How does an antibody grip a surface that is both greasy and charged? Our target is a bacterial DUF1330 domain-containing protein, and the site sets hydrophobic strand residues beside helices rich in aspartate and glutamate. A binder has to cover the former without stranding the latter away from water or a partner.

The target: MPKVLFSMTYVIDPEHLDEYREVVRRLKGIYAEEGIEYHVFEGKNHEFTELTIYPSKEEFDSSEDRLLERNDYSDYIERINRMARDVRYQTLHEIEL

The starting Fv: VH: QVQLVQSGAEVKKPGSSVKVSCKASGGNKIFQIISWVRQAPGQGLEWMGWILIHYGITNYAQKFQGRVIITADESSNTAYMELNSLKSEDTAVYYCAKSRVSAFFFLIGVANLRIDIWGQGTMVTVSS VL: DIVLTQTPLSLPVSLGDQASISCRSSQSVDDGDLFTNLHWYLQKPGQSPKLLIYKISLRASGVPDRFSGSGSGTDFTLKISRVEAEDLGVYFCSQANTDLRVTFGAGTKLELK

Predicted complex (target, then binder):
């Protein structure tokens, strides 16, 4: 089954950078505990791209179900929502080679 | 096991109001939505609105805007649907339903909204 | 609001038949995204509706593999490869638009001939 990559790209204003870095560090730990591949990249002008990779479309849904049962995950996502602006997203599907 | 339990059947007169409750069993989830859907006898499903309980944010179907008020009490994990100015065509079974919504809704403005669990329904009869 | 048109409204079958139910949307609801909001529900007589298929083609927990969903753009199909007695009832498609306002199709009654 084709893998699925979900990414979000956004800008974090300087006043939020310290909190943002802490939040994504915590999310990295959470994703690692749940076996989900997670990366965060920084571009120019504090533009960040965070991404997750799932073995399938079905695993995207089941992984979110597990994450939403945690006491902490939703809070970290909500904090990113308050800090991020100019948000855009992509969903990419692995091609067969 | 997650369940939704609704208040009992009601008989109402035209021009009055009804308030149906829906108690959800389940954990504390910031992205929990309770939807309200009605079904008149022999008819299809009609979505009325939803509430994101944690934030108290609501969204109403255009048809019901101004007549429906959806509220919640997060501490008891209970949602309420109040329909005002009742008419005979409001006679229906009123369902609450728990929806799963993506954690990313506020970030990207889209979400998968599917209804996983339905309450047992509450019959509301409006007659003179 | 987006209108979902289901055809047929009534589908008489014999047990063991294949069945196919169409849901057509007035606007595109599928872009191949993880957040596609096209779902199917089954309501058996005297019961609340239950989720059957979500995101066009994914079977809900406990749904047998004789049920399949497909489609894209504005045209969506639910298929049952071999109808069984427990499959009788009314099938509804649903969608949610970008601001999460939900609409349902009028329903398709699957019934014995």
């Amino acid at each position: 089954m084709p893998k699925v990559l979900f990414s979000m790209t956004y800008v974090i204003d300087p006043e939020h950078l310290d909190e943002y870095r802490e939040v994504v560090r915590r999310l990295k730990g959470i994703y690692a505990e749940e076996g989900i591949e997670y990366h965060v990249f920084e571009g120019k002008n504090h533009e960040f791209t965070e991404l997750t990779i799932y073995p399938s479309k079905e695993e995207f849904d089941s992984s979110e179900d597990r994450l939403l049962e945690r006491n902490d995950y939703s809070d970290y996502i909500e904090r990113i929502n308050r800090m991020a602006r100019d948000v855009r997203y992509q969903t990419l599907h692995e091609i067969e080679l | 096991q997650v369940q939704l339990v609704q208040s009992g059947a009601e008989v109402k007169k035209p021009g009055s109001s009804v308030k149906v409750s829906c108690k959800a069993s389940g954990g504390n989830k910031i992205f929990q939505i309770i939807s309200w859907v009605r079904q008149a006898p022999g008819q299809g499903l009609e979505w009325m609105g939803w509430i994101l309980i944690h934030y108290g944010i609501t969204n109403y179907a255009q048809k019901f805007q101004g007549r429906v008020i959806i509220t919640a009490d997060e501490s008891s994990n209970t949602a309420y649907m109040e329909l005002n100015s009742l008419k005979s065509e409001d006679t229906a079974v009123y369902y609450c339903a728990k929806s799963r919504v993506s954690a990313f809704f506020f970030l990207i403005g889209v979400a998968n909204l599917r209804i996983d669990i339905w309450g047992q329904g509450t019959m509301v009869t409006v007659s003179s | 609001d987006i209108v979902l048109t289901q055809t047929p409204l009534s589908l008489p079958v014999s047990l063991g038949d294949q069945a196919s139910i169409s849901c057509r949307s007035s606007q595109s609801v599928d872009d191949g995204d993880l957040f596609t909001n096209l779902h199917w529900y089954l309501q058996k007589p005297g019961q609340s509706p239950k989720l059957l298929i979500y995101k066009i083609s994914l079977r809900a927990s406990g749904v047998p593999d004789r049920f399949s969903g497909s489609g894209s753009g504005t045209d969506f199909t639910l298929k049952i490869s071999r109808v069984e007695a427990e499959d009788l009832g009314v099938y509804f498609c649903s969608q949610a638009n970008t601001d999460l306002r939900v609409t349902f199709g009028a329903g398709t009654k699957l019934e014995l001939k």

Every structure and outcome here is a computed prediction, untested by experiment. Binder residues are labelled VH or VL and numbered sequentially along each chain; unlabelled residues are the target's. The starting design is our first running best.

## Trial 1

We begin in CDR-H3, with tyrosine in place of VH Arg100, which salt-bridges Asp65, and asparagine in place of VH Leu107, which lies against Met8, Ile80, Asn81 and Val87. The prediction is essentially unchanged, so the running best stays. The tyrosine meets Glu69 and the asparagine hydrogen-bonds to Asn81, perhaps offsetting the lost bridge and packing.

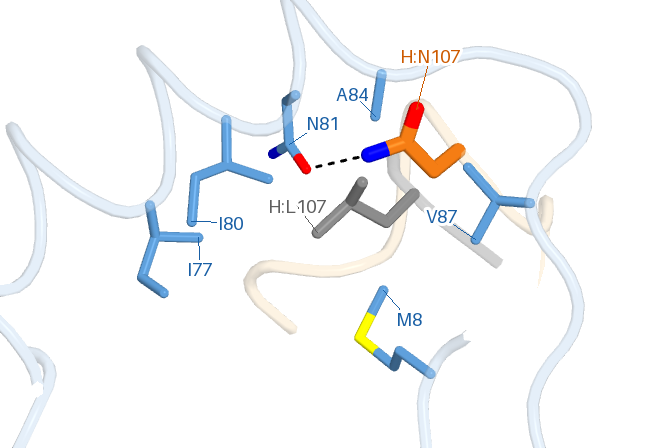
Asparagine in place of VH Leu107 near Met8, Ile80 and Asn81, with old side chains gray, new ones orange and target residues blue. In every panel, a dashed line is a polar contact in that particular model; some don't hold up in repeat predictions, and the text doesn't count them.

## Trial 2

Asparagine again replaces VH Leu107, now with glycine in place of VH Ile30, which touches Ser74. This is a predicted loss, and we discard it. Glycine holds no steady contact and the asparagine merely rests on Asn81, so shrinking hydrophobic coverage may be the cost.

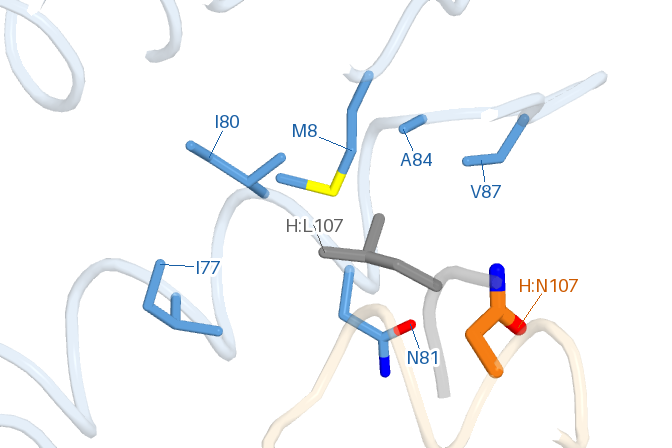
Asparagine in place of VH Leu107, among Met8, Ile80, Asn81 and Val87.

## Trial 3

Next, threonine replaces VH Ile30, beside Ser74, and arginine replaces VH Ser102, which hydrogen-bonds to Glu64. The pair gives a predicted loss and is dropped. Threonine meets Glu78 and arginine salt-bridges Glu64, but VH Ile108 leaves Phe6 and Met8. The long arginine may unsettle its loop.

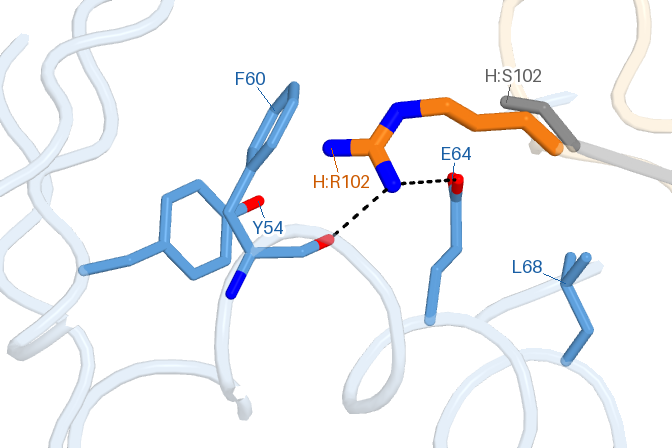
Arginine in place of VH Ser102, with Phe60, Glu64 and Leu68.

## Trial 4

Take tyrosine in place of VH Phe104, which covers Phe6, Met8 and Ile77, and leucine in place of VH Phe106, which touches Asn81. We get a predicted gain and keep both. Tyrosine stays on Phe6 and Met8, while leucine only grazes Asn81. These contacts leave the gain unexplained.

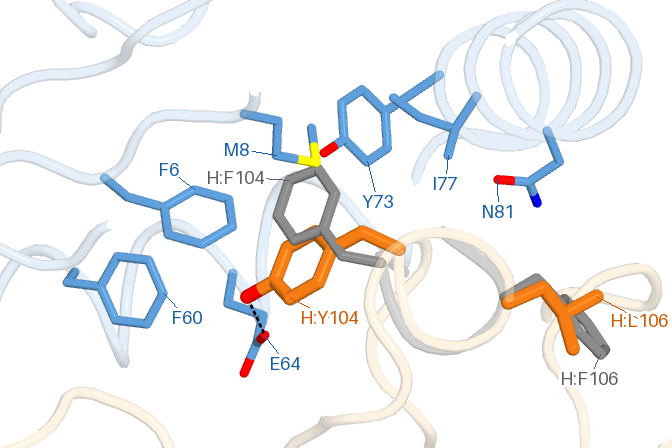
Tyrosine and leucine in place of VH Phe104 and VH Phe106, near Phe6, Met8 and Asn81.

## Trial 5

Now proline replaces VH Ala103, which touches Ile77, and tyrosine replaces VL Gly32, whose backbone bonds to His93. A predicted gain makes this the running best. Proline nestles against Glu64, Leu68, Tyr73 and Ile77; tyrosine keeps the backbone bond and leans on His93. Both plausibly fill spare room, and proline may stiffen CDR-H3.

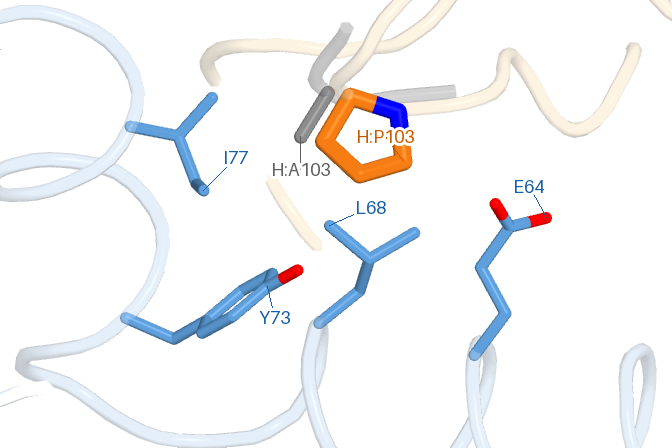
Proline in place of VH Ala103, amid Glu64, Leu68, Tyr73 and Ile77.

## Trial 6

Phenylalanines replace VH Tyr55, hydrogen-bonded to Glu78, and VH Leu107, on Met8, Asn81 and Val87. Serine replaces VH Arg100, paired with Asp65, and histidine replaces VL Tyr32, on His93. The set is rejected as a predicted loss. VH Phe107 adds Ile77 and Ile80, but the other positions give up their bonds to Glu78, Asp65 and His93, which probably matters more.

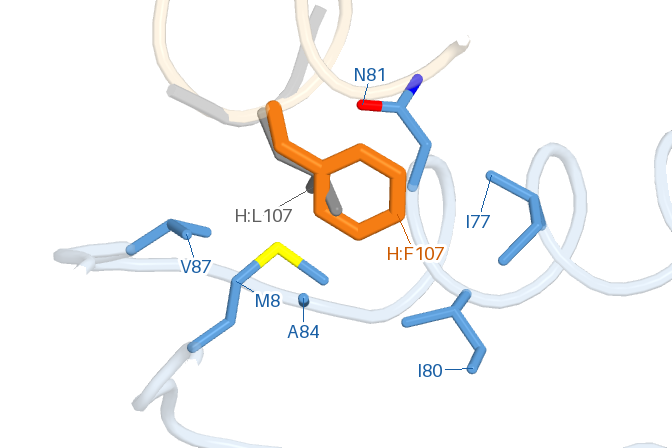
Phenylalanine in place of VH Leu107, with Met8, Ile77, Ile80 and Val87.

## Trial 7

Here lysine replaces VH Ile30, on Ser74 and Glu78; threonine replaces VH Tyr55, bonded to Glu78; and glutamine replaces VL Phe35, on Phe6, Phe60 and Tyr89. The predicted loss is large, and nothing carries forward. Lysine bridges Asp75 and Glu78, but threonine loses contact and glutamine abandons Phe6 and Tyr89. Exposed salt bridges seem poor payment for aromatic packing.

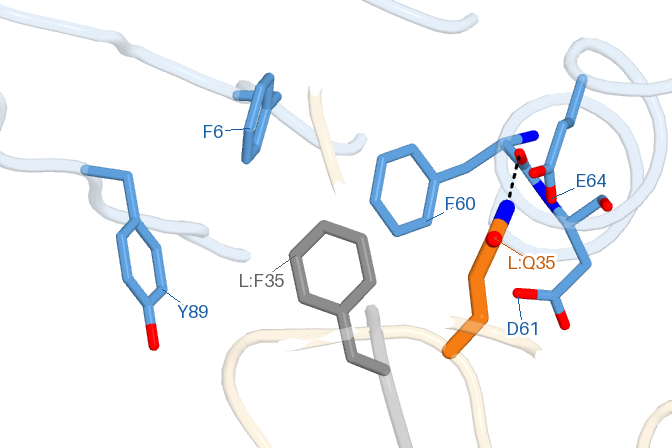
Glutamine in place of VL Phe35, near Phe6, Phe60 and Tyr89.

## Trial 8

Serine replaces VH Phe31, on Leu68, Ser74 and Ile77, and leucine replaces VH Tyr55, bonded to Glu78. Tyrosine replaces VH Leu107, on Met8, Asn81 and Val87, and phenylalanine replaces VL Leu34, on Val4, Phe6, Lys57, Phe60 and Thr91. A steep predicted loss leaves the running best standing. All four positions shed contacts, with VL Phe34 keeping only Thr91, so the cost is probably shared.

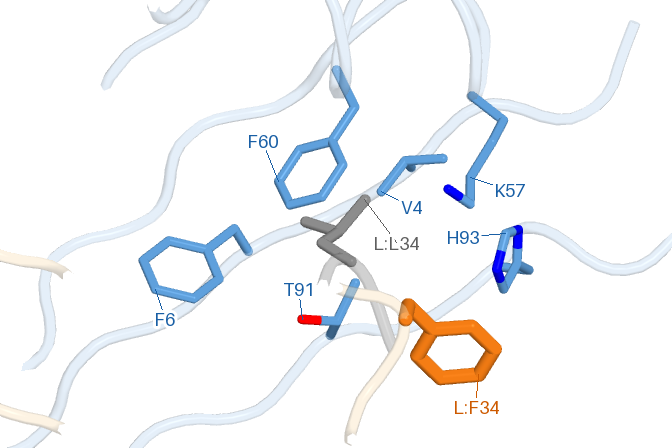
Phenylalanine in place of VL Leu34, with Val4, Phe6, Phe60 and Thr91.

## Trial 9

Consider lysine in place of VH Arg100, paired with Asp65; serine in place of VH Asn112, which lacks steady contact; and proline in place of VL Asp31, whose backbone bonds to Lys57. We adopt all three on a predicted gain. Lysine bridges Glu69 while VH Arg114 takes over Asp65; serine and proline only brush Glu64 and His93. Engaging both acids may help, as may removing an aspartate near an acidic target.

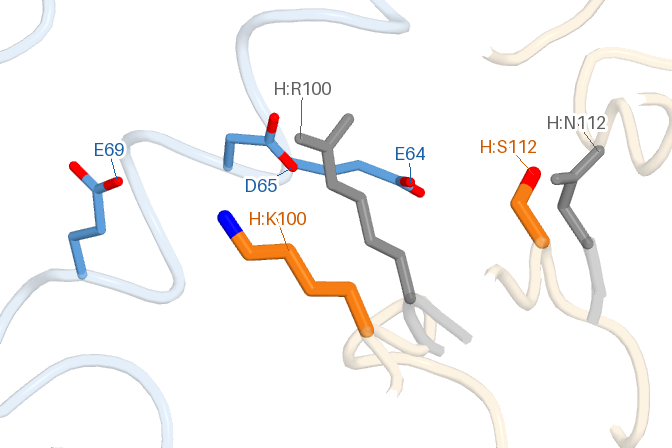
Lysine and serine in place of VH Arg100 and VH Asn112, near Glu64, Asp65 and Glu69.

## Trial 10

Threonine replaces VH Ile33 and alanine replaces VH Ser99, both without steady target contact. Isoleucine replaces VH Val101, which grazes Leu68, and threonine replaces VH Arg114, paired with Asp65. The result is a predicted gain, and all four stay. None makes a firm contact, though VH Lys100 now engages Asp65. The benefit may be indirect, through loop shape.

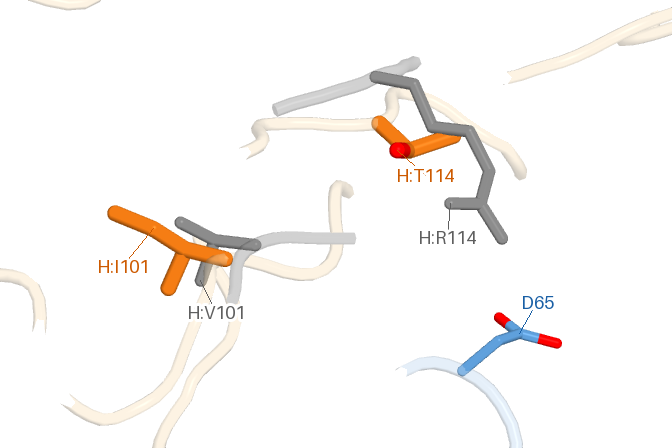
Isoleucine and threonine in place of VH Val101 and VH Arg114, with Asp65.

## Trial 11

We try isoleucine in place of framework residue VL Tyr54, on Asp65, and arginine in place of VL Lys55, which touches Asp61 and bridges Glu64. A predicted loss rules the pair out. Isoleucine nearly leaves Asp65, arginine switches its bridge to Asp61, and VH Phe31 slips off Leu68 and Ile77, suggesting a shifted fit.

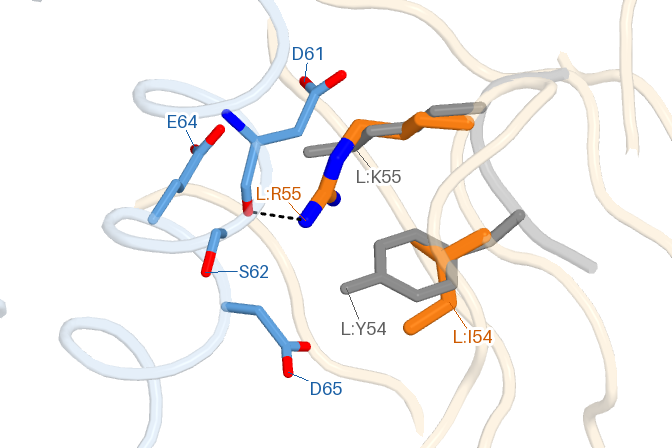
Isoleucine and arginine in place of VL Tyr54 and VL Lys55, beside Asp61, Glu64 and Asp65.

## Trial 12

Tyrosine replaces VH Phe31, on Leu68, Ser74, Ile77 and Glu78, and leucine replaces VH Ile101, which grazes Leu68. Arginine replaces VL Leu34, on Val4, Lys57, Phe60 and Thr91, and isoleucine replaces VL Phe35, on Phe6 and Phe60. We discard the set after a large predicted loss. The VH contacts at these positions change modestly, but arginine turns toward Glu64 and isoleucine loses touch. Disrupted CDR-L1 packing is the likelier cause.

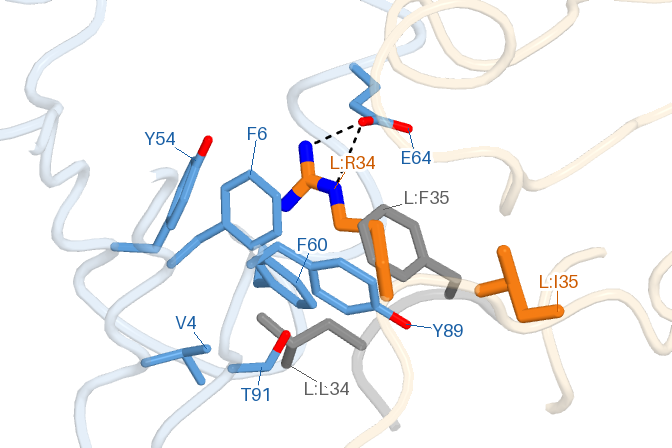
Arginine and isoleucine in place of VL Leu34 and VL Phe35, with Phe6, Phe60 and Glu64.

## Trial 13

Histidine replaces VH Ile30, on Ser74, Asp75 and Glu78, and arginine replaces VH Ser102, bonded to Glu64. The predicted loss is heavy, so neither stays. Histidine gives up Ser74, arginine bonds to Tyr73 instead, and the VH Pro103 backbone releases Asn81. As in trial 3, arginine may be too bulky, though it never appears alone.

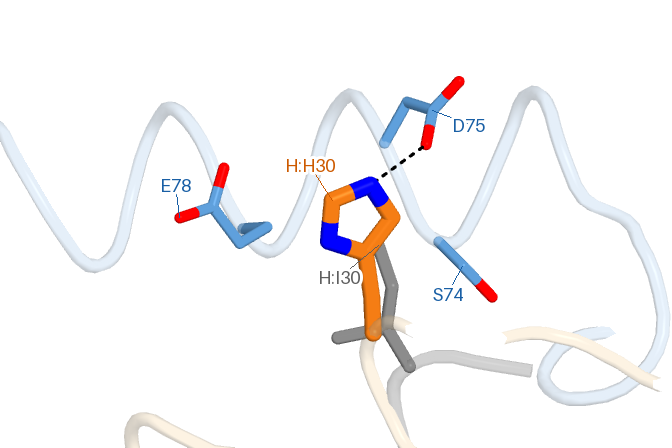
Histidine in place of VH Ile30, beside Ser74, Asp75 and Glu78.

## Trial 14

Now take leucine in place of VH Tyr55, on Glu78, and tyrosine in place of VL Leu34, on Val4, Lys57, Phe60 and Thr91. This brings a predicted loss and is set aside. Leucine scarcely reaches Glu78. Tyrosine joins Phe6, Phe60 and Tyr89 and bonds to Glu64, but leaves Val4, Lys57 and Thr91; a ring may not fit where leucine sat.

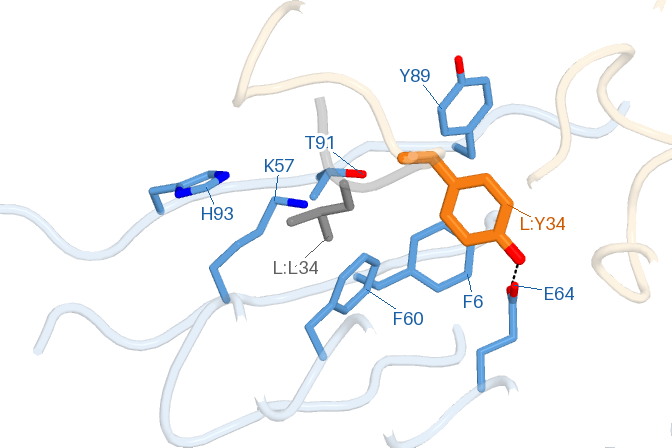
Tyrosine in place of VL Leu34, among Phe6, Phe60, Glu64 and Tyr89.

## Trial 15

Phenylalanine replaces VL Tyr32, on Thr91 and His93; glutamine replaces VL Leu34, on Val4, Lys57, Phe60 and Thr91; tyrosine replaces VL Phe35, on Phe6 and Phe60; and asparagine replaces VL Lys55, on Asp61 and Glu64. The set is dropped with a large predicted loss. Phenylalanine keeps His93 and glutamine finds Phe6 and Tyr89, but neither residue 34 nor 35 of VL covers Phe60, and the Glu64 bridge goes. Added polarity seems ill-suited to this aromatic patch.

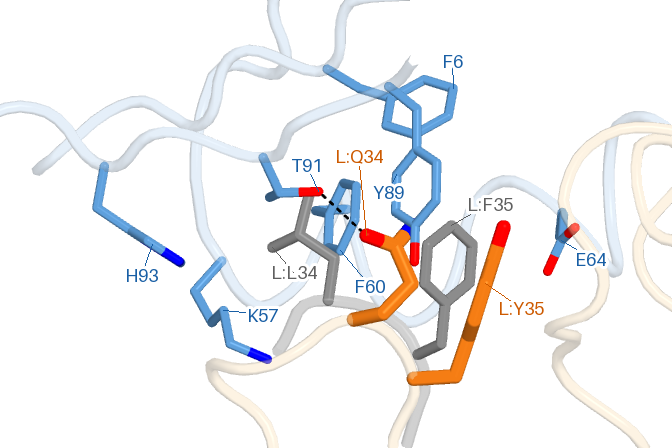
Glutamine and tyrosine in place of VL Leu34 and VL Phe35, near Phe6, Phe60 and Tyr89.

## What this target wants

The overall best comes from trial 10 and carries the swaps of trials 4, 5, 9 and 10. It is a large predicted gain over the start, with a confidently modelled interface.

Its sequence: VH: QVQLVQSGAEVKKPGSSVKVSCKASGGNKIFQTISWVRQAPGQGLEWMGWILIHYGITNYAQKFQGRVIITADESSNTAYMELNSLKSEDTAVYYCAKAKISPYFLLIGVASLTIDIWGQGTMVTVSS VL: DIVLTQTPLSLPVSLGDQASISCRSSQSVDPYDLFTNLHWYLQKPGQSPKLLIYKISLRASGVPDRFSGSGSGTDFTLKISRVEAEDLGVYFCSQANTDLRVTFGAGTKLELK

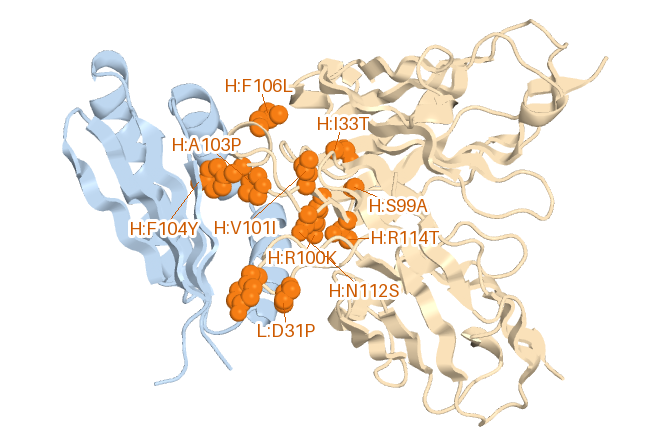
The final complex, with the target pale blue, the binder pale orange and side chains that differ from the start as orange spheres.

Because swaps always came in groups, no residue earns sole credit. The predictions favor a hydrophobic center: VL Leu34 and VL Phe35 over Val4, Phe6 and Phe60, and VH Tyr104, VH Ile108 and VH Val110 over Phe6, Met8 and Tyr89. Alongside, they favor compact proline at VH 103, tyrosine at VL 32 against His93, and VH Ile30, VH Phe31 and VH Tyr55 against the helix bearing Glu78.

For the acids, they favor lysine at VH 100, facing Asp65 and Glu69, lysine at VL 55, facing Asp61 and Glu64, and a small hydrogen-bonding serine at VH 102. VH 107 shows some tolerance, though leucine remains.

Avoid replacing VL Leu34 or VL Phe35, putting arginine at VH 102, or trading packing for an extra salt bridge: every trial that does so brings a predicted loss.